Engineer: This site on a ferredoxin from an unclassified Bradyrhizobium mixes acidic side chains with small, nonpolar residues across helices and loops. How does a helical minibinder grip such a surface?

The target sequence is MTKIIYVDPRNATQTVDLADGTSLMQGALASGVDGIVAECGGNAMCATCHVYIEPERMADLPLMSEEESALLEGVAASRKSNSRLSCQVKVHVGLEGMTIYVAPAQ

The starting binder is SFVFEKALRIYFAIVLSGKLSLSEKIRELKFLLRRLENSGDDSAMVRHMKRLIRRAIERLEERQ

Modelled complex:
Amino acid sequence: MTKIIYVDPRNATQTVDLADGTSLMQGALASGVDGIVAECGGNAMCATCHVYIEPERMADLPLMSEEESALLEGVAASRKSNSRLSCQVKVHVGLEGMTIYVAPAQ
Amino acid sequence: SFVFEKALRIYFAIVLSGKLSLSEKIRELKFLLRRLENSGDDSAMVRHMKRLIRRAIERLEERQ
């Protein structure tokens, strides 16, 4: 189990313990974190799961694919250097204590 | 969403083409955008595709 901290668009904080291999999007949906739309049902690449990663922890994440980078150009909120699609980030022990900010629009 | 997945495949086929000119890419993207605007699909995924396509058209038009 790896601890992840979600901050929703209204700054409500929720700390969740996630099994390794769970995506950040799946963790948010399972825990009732507000603001993730996830129209794909949590199982595929989803354009409606935009989050901002704690900036100091970006190096802890897997490299972004070209497909994810392309999809980020269409997000409703601003794309920032710490933007990710939460469905593309799988939890592992190296992410312990990471803070994830749900984007203010999807 | 079938509409989103199909639109994404067509989008990549256009933008990554080595054979289409800049003006041809713009024309094809405008056609795809019009199809999505007329689809009646107001899902967040399709709204995302429309934004993606509009921004791509803008970038390509700046290069003309």

Analyst: All structures and outcomes here are computed, not measured. Initially, the binder's first helix rests against target Ala47, Glu67, Ala70 and Leu71, while its third runs from target Glu39 to the stretch around Gly74.

Engineer: The first trial changes binder Phe12 to Val and Arg55 to Ile. What happens?

Analyst: The pair ranks higher and becomes the incumbent. Val12 keeps the ring's contacts with target Glu67 and Ala70. Ile55 trades hydrogen bonds to the target's Glu73 and Val75 backbone for packing against Gly74, Val75 and Ala76. The pose also shifts, and binder Tyr11 engages target Ala70, so neither replacement can take sole credit.

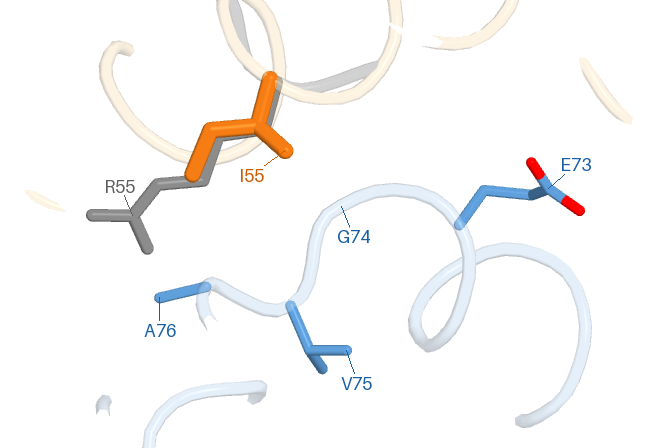
Binder Arg55 (gray, old binder overlaid on the new pose) to Ile (orange), beside target Glu73 to Ala76 (blue). Only one of the repeated predictions is pictured each time, with dashes for its possible hydrogen bonds; only those that persist from model to model count as bonds in the text.

Engineer: What about Tyr11 to Leu, in the first helix?

Analyst: Predicted affinity decreases sharply, and no reliable pose emerges. Tyrosine lies against target Ala70 and Leu71 and hydrogen-bonds to the Ala70 backbone. Leucine has neither its ring nor its hydroxyl.

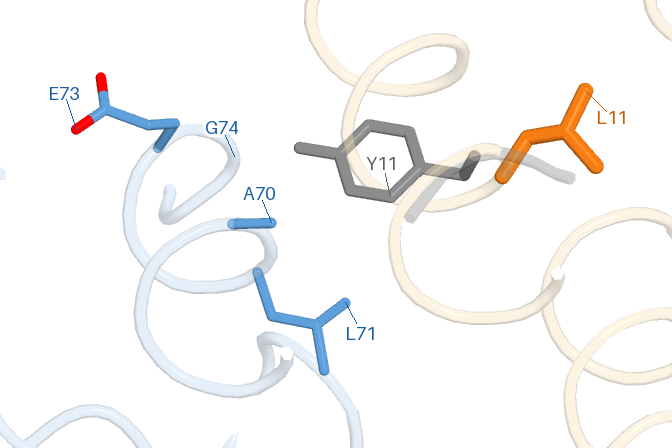
Binder Tyr11 to Leu, near target Ala70 and Leu71.

Engineer: And His48 to Ser, in the third helix?

Analyst: That is predicted to be harmless, with no gain to carry forward. Histidine's packing on target Glu39 and Thr48 gives way to a serine hydrogen bond with Glu39, and binder Arg51 forms a salt bridge to that glutamate. These polar contacts may compensate.

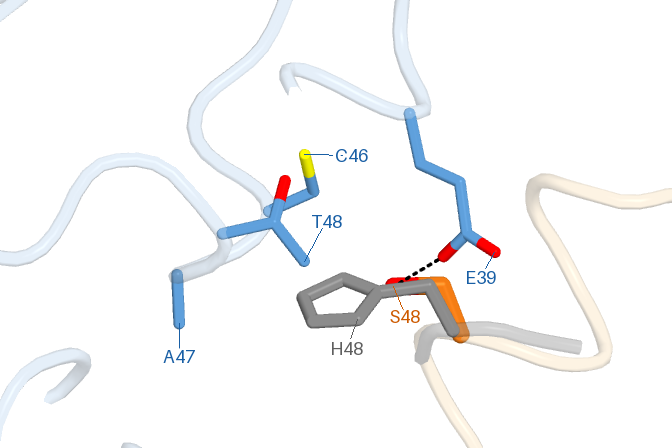
Binder His48 to Ser, near target Glu39 and Thr48.

Engineer: Suppose we combine Ala44 to Phe with Ile55 to Leu.

Analyst: The combination ranks lower. Phe44 packs against target Glu39 and Cys40, where alanine only grazed Glu39. Leu55, however, keeps Gly74 while losing Val75 and Ala76, and binder Arg59 loses its bond to the target's Glu73 backbone. Either replacement could be responsible.

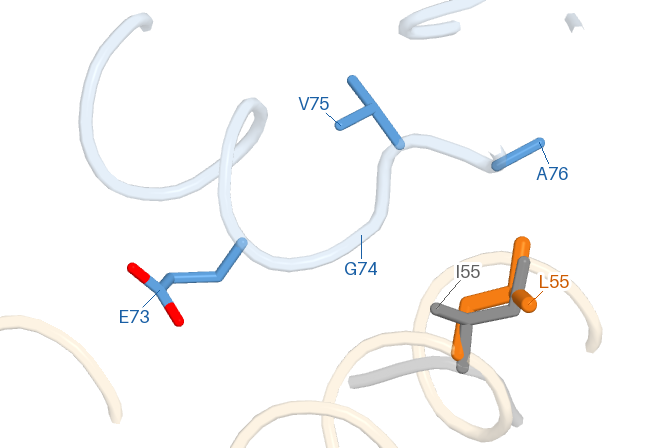
Binder Ile55 to Leu, beside target Gly74, Val75 and Ala76.

Engineer: How does Arg59 to Ala fare?

Analyst: It is expected to hurt badly, leaving the binding pose uncertain. From late in the third helix, arginine hydrogen-bonds to the backbone of target Glu73, Val75 and Ala77. A methyl group cannot do that.

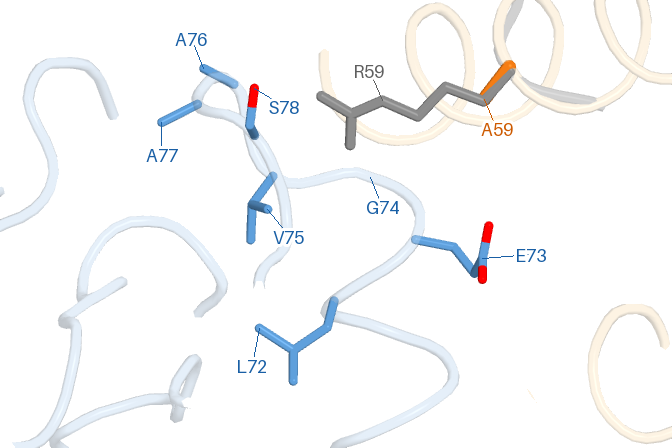
Binder Arg59 to Ala, overlaid on the earlier pose, near target Glu73, Val75 and Ala77.

Engineer: What about Arg59 to His?

Analyst: This too ranks far lower, with no dependable pose. Histidine can donate hydrogen bonds, but its rigid ring may be unable to aim them at the same backbone.

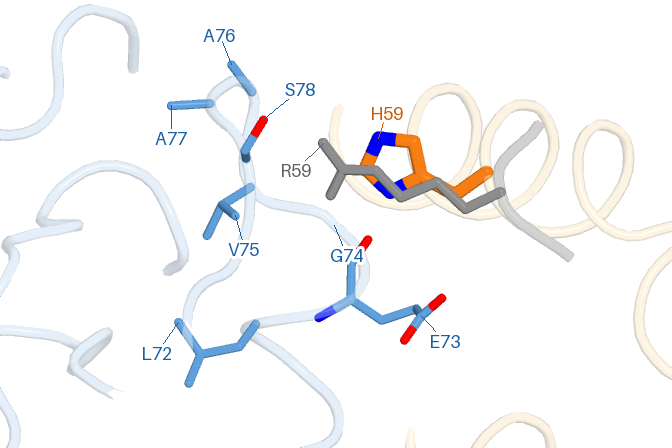
Binder Arg59 to His, near target Glu73, Val75 and Ala77.

Engineer: Now take Met45 to Asn together with Leu52 to His.

Analyst: The pair is predicted to bind worse. Binder position 45 only brushes the target in either form. His52 keeps leucine's packing on target Leu71 and Gly74 and adds backbone hydrogen bonds to them. Burying a polar ring may cost more than those bonds return, but its effect is not isolated.

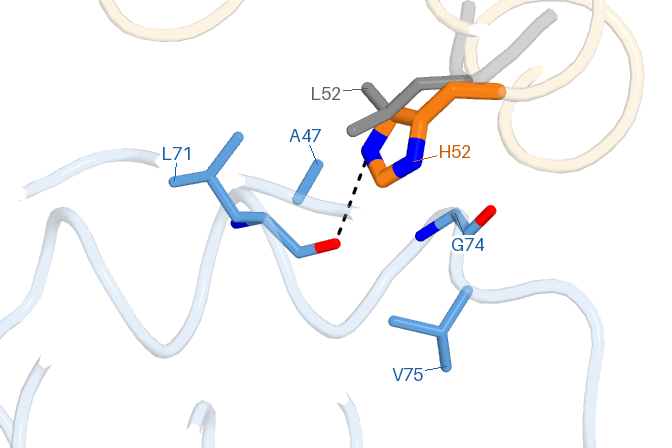
Binder Leu52 to His, beside target Leu71 and Gly74.

Engineer: What does Leu8 to Lys do in the first helix?

Analyst: Predicted affinity increases, making this the incumbent. Leucine lay against target Met45 and Leu71. Lysine retains the Leu71 contact, hydrogen-bonds to the Met45 backbone and forms a salt bridge with target Glu67. A hydrocarbon stem with a charged tip seems to suit this mixed patch. Binder Phe4 also picks up target Cys46.

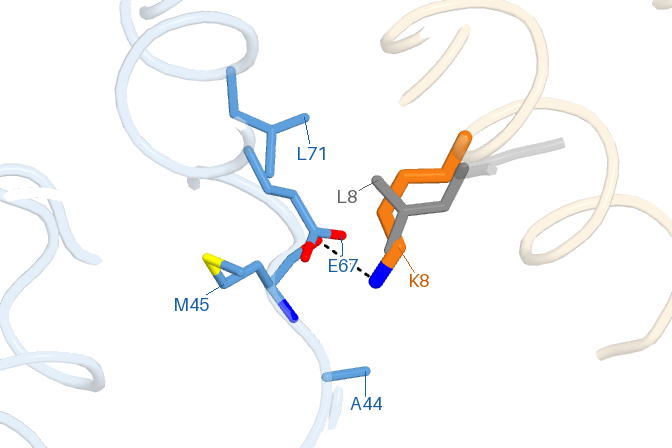
Binder Leu8 to Lys, among target Met45, Glu67 and Leu71.

Engineer: And Ile55 to Leu, this time alone?

Analyst: It is predicted to be harmful. Both isomers touch target Gly74 and Ala76, so the contacts do not explain the drop. The branching may subtly change the fit.

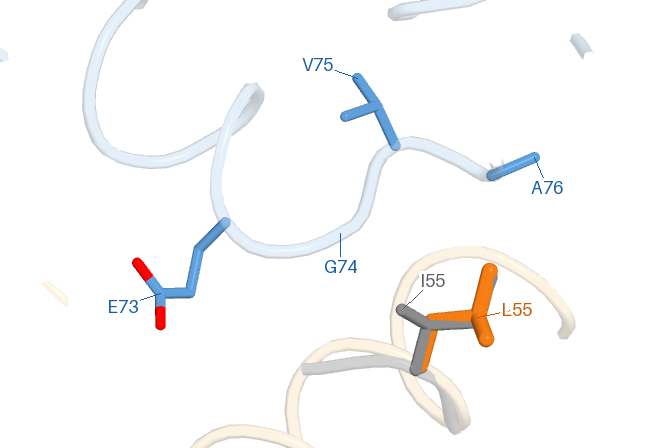
Binder Ile55 to Leu, beside target Gly74 and Ala76.

Engineer: How does His48 to Ser do with Lys8 present?

Analyst: The ranking is again about level, and the incumbent stays. Serine preserves the hydrogen bond that histidine now makes to target Glu39. The ring's packing on Glu39 and Thr48 appears dispensable.

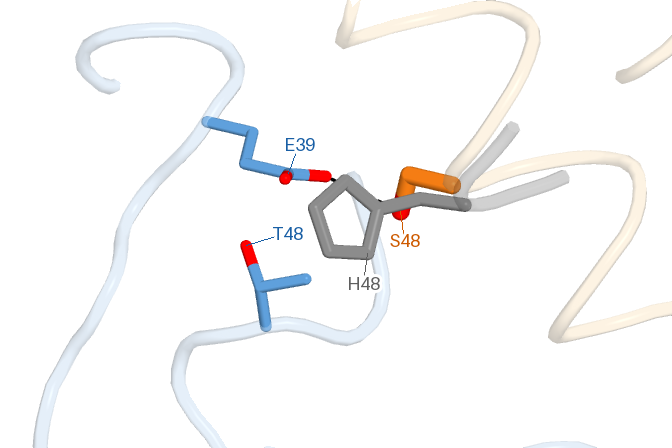
Binder His48 to Ser, beside target Glu39 and Thr48.

Engineer: What happens with Arg59 to Asn?

Analyst: It is predicted to be harmless, though it does not displace the incumbent. The amide keeps the backbone bonds to target Glu73 and Val75, losing the one to Ala77. Well-placed donors may matter more than charge, although alanine and histidine were tried before Lys8 arrived.

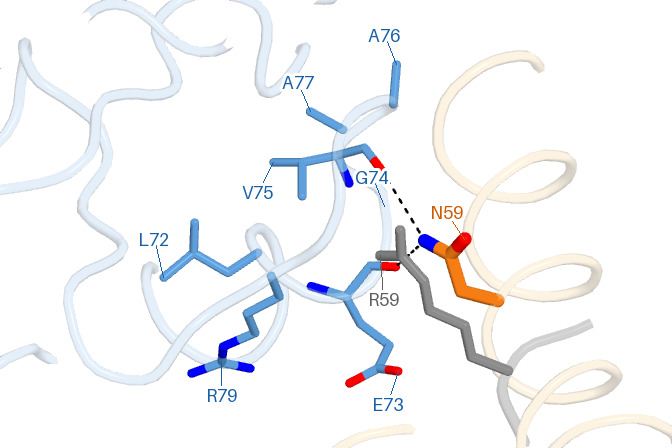
Binder Arg59 to Asn, near target Glu73, Val75 and Ala77.

Engineer: And Arg63 to Asp, near the binder's C-terminus?

Analyst: That is expected to hurt. Arginine's salt bridge with target Glu73 disappears, and aspartate finds no lasting partner. Repulsion between the acids may add to the loss.

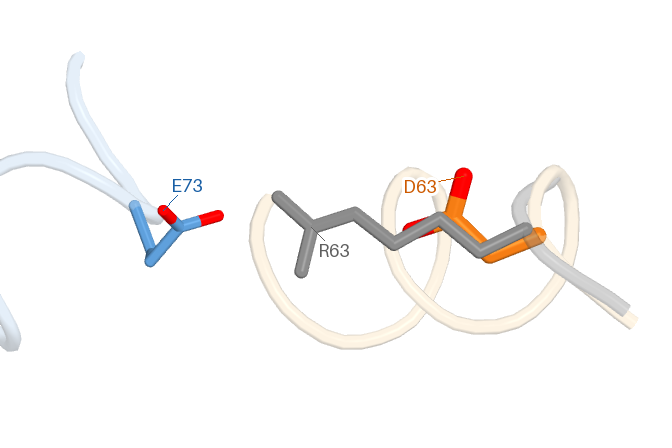
Binder Arg63 to Asp, near target Glu73.

Engineer: What if we revert Ile55 to Arg?

Analyst: Predicted affinity barely moves, so isoleucine stays. Arginine covers target Gly74 and Ala76 as isoleucine does, adding Val75 and a bond to the Gly74 backbone. This suggests Val12 contributed to the first trial's gain, though the background has since changed.

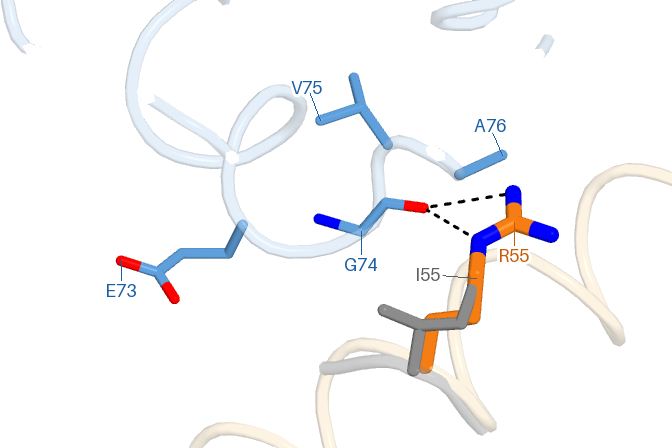
Binder Ile55 to Arg, beside target Gly74, Val75 and Ala76.

Engineer: Back in the first helix, how about Leu16 to Asp?

Analyst: It ranks far lower, and the pose becomes unreliable. Leucine rests on target Glu66 and Ala70. Aspartate probably both forfeits that nonpolar contact and brings negative charge beside the glutamate.

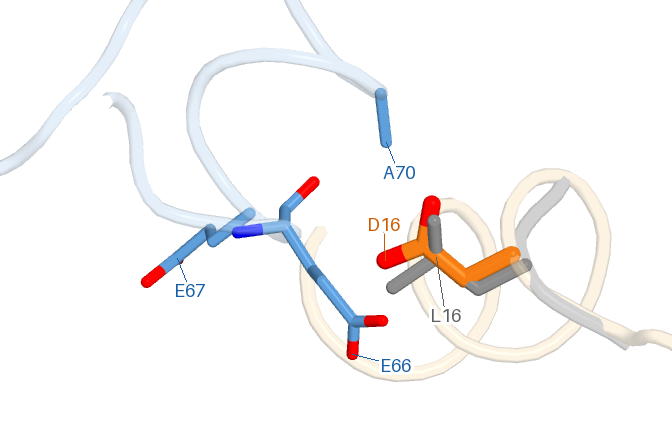
Binder Leu16 to Asp, overlaid on the earlier pose, near target Glu66, Glu67 and Ala70.

Engineer: And Tyr11 to Met?

Analyst: The variant is predicted to bind much worse, with no trustworthy pose. As with leucine, hydrophobicity alone seems insufficient at target Ala70 and Leu71. Whether tyrosine's ring or its backbone bond matters more remains open.

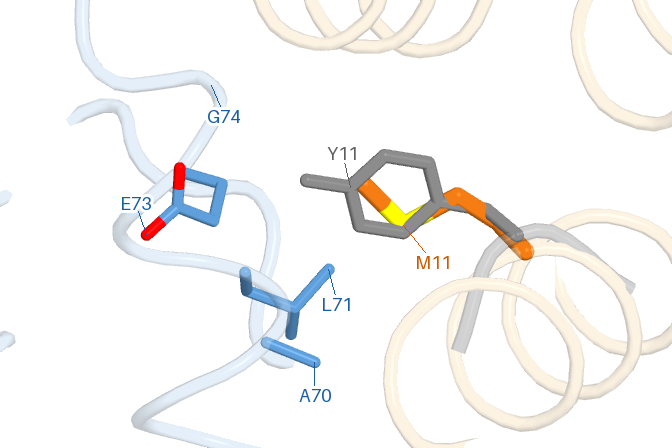
Binder Tyr11 to Met, near target Ala70 and Leu71.

Engineer: What comes of Ile55 to Trp?

Analyst: Predicted affinity decreases steeply, and no convincing pose is found. The space against target Gly74 and Ala76 accepts long, flexible arginine, so the indole's rigid breadth is the likely problem.

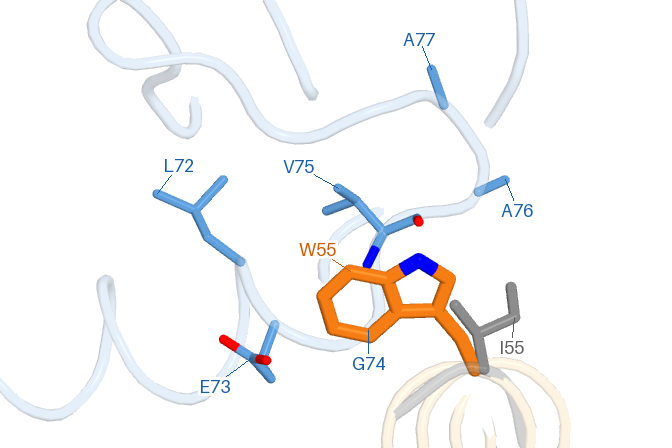
Binder Ile55 to Trp, overlaid on the earlier pose, beside target Gly74 and Ala76.

Engineer: How about Leu60 to Lys, in the third helix?

Analyst: That is predicted to be helpful and gives a new incumbent. Both residues merely skim target Glu73, and binder Ala56 loses its contact there, so contacts do not explain the gain. Longer-range attraction to the acidic surface is one possibility.

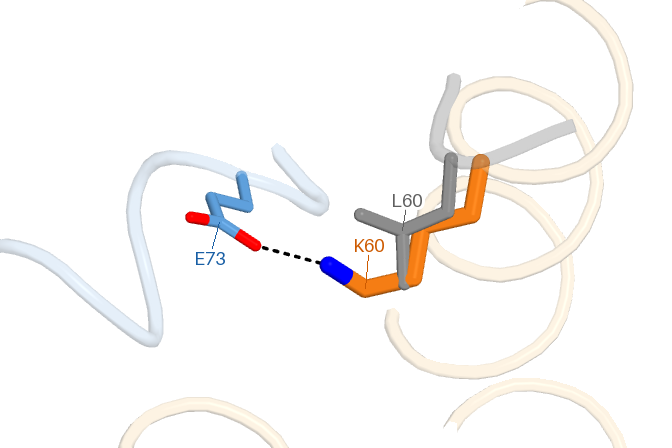
Binder Leu60 to Lys, near target Glu73.

Engineer: And Phe4 to Lys, early in the first helix?

Analyst: It ranks lower. The ring packs against target Cys46, whereas lysine makes no stable contact, and binder Lys8 slips off target Leu71. Positive charge apparently cannot stand in for this nonpolar contact.

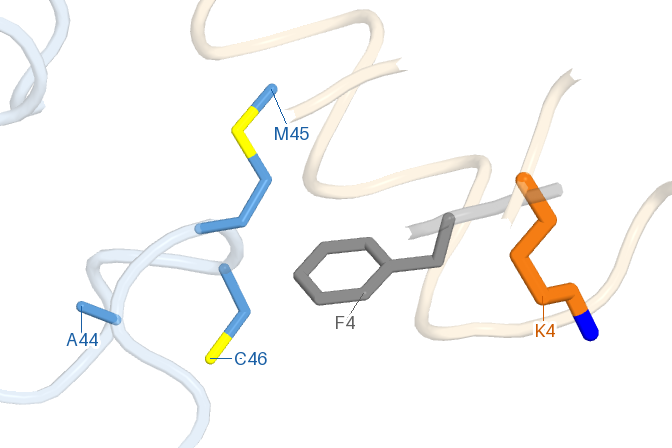
Binder Phe4 to Lys, near target Met45 and Cys46.

Engineer: Which design comes out best overall?

Analyst: The incumbent carrying Phe12 to Val, Arg55 to Ile, Leu8 to Lys and Leu60 to Lys. It ranks far higher than the start, with a confidently predicted interface.

Its sequence is SFVFEKAKRIYVAIVLSGKLSLSEKIRELKFLLRRLENSGDDSAMVRHMKRLIRIAIERKEERQ

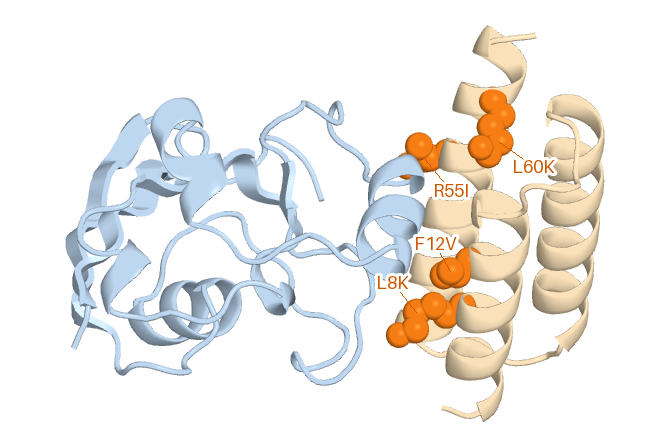
The final complex, with the target pale blue, the binder pale orange and side chains that differ from the start as orange spheres.

Engineer: So what does this target want from a binder?

Analyst: The predictions favor nonpolar packing combined with hydrogen bonds to the target's backbone. In the binder's first helix, that means Tyr11, Val12 and Leu16 around target Ala70, with Phe4 against Cys46. In the third, it means Leu52 against target Leu71 and Gly74, isoleucine or arginine at 55, and arginine or asparagine at 59 bonding to the Glu73 and Val75 backbone. Binder position 48 accepts histidine or serine beside target Glu39.

They also favor positive charge near the target's glutamates, with binder Lys8 at Glu67, Arg63 at Glu73 and Lys60 nearby. They disfavor aspartate at binder positions 16 and 63, lysine at 4, leucine or methionine at 11, leucine or tryptophan at 55, and alanine or histidine at 59.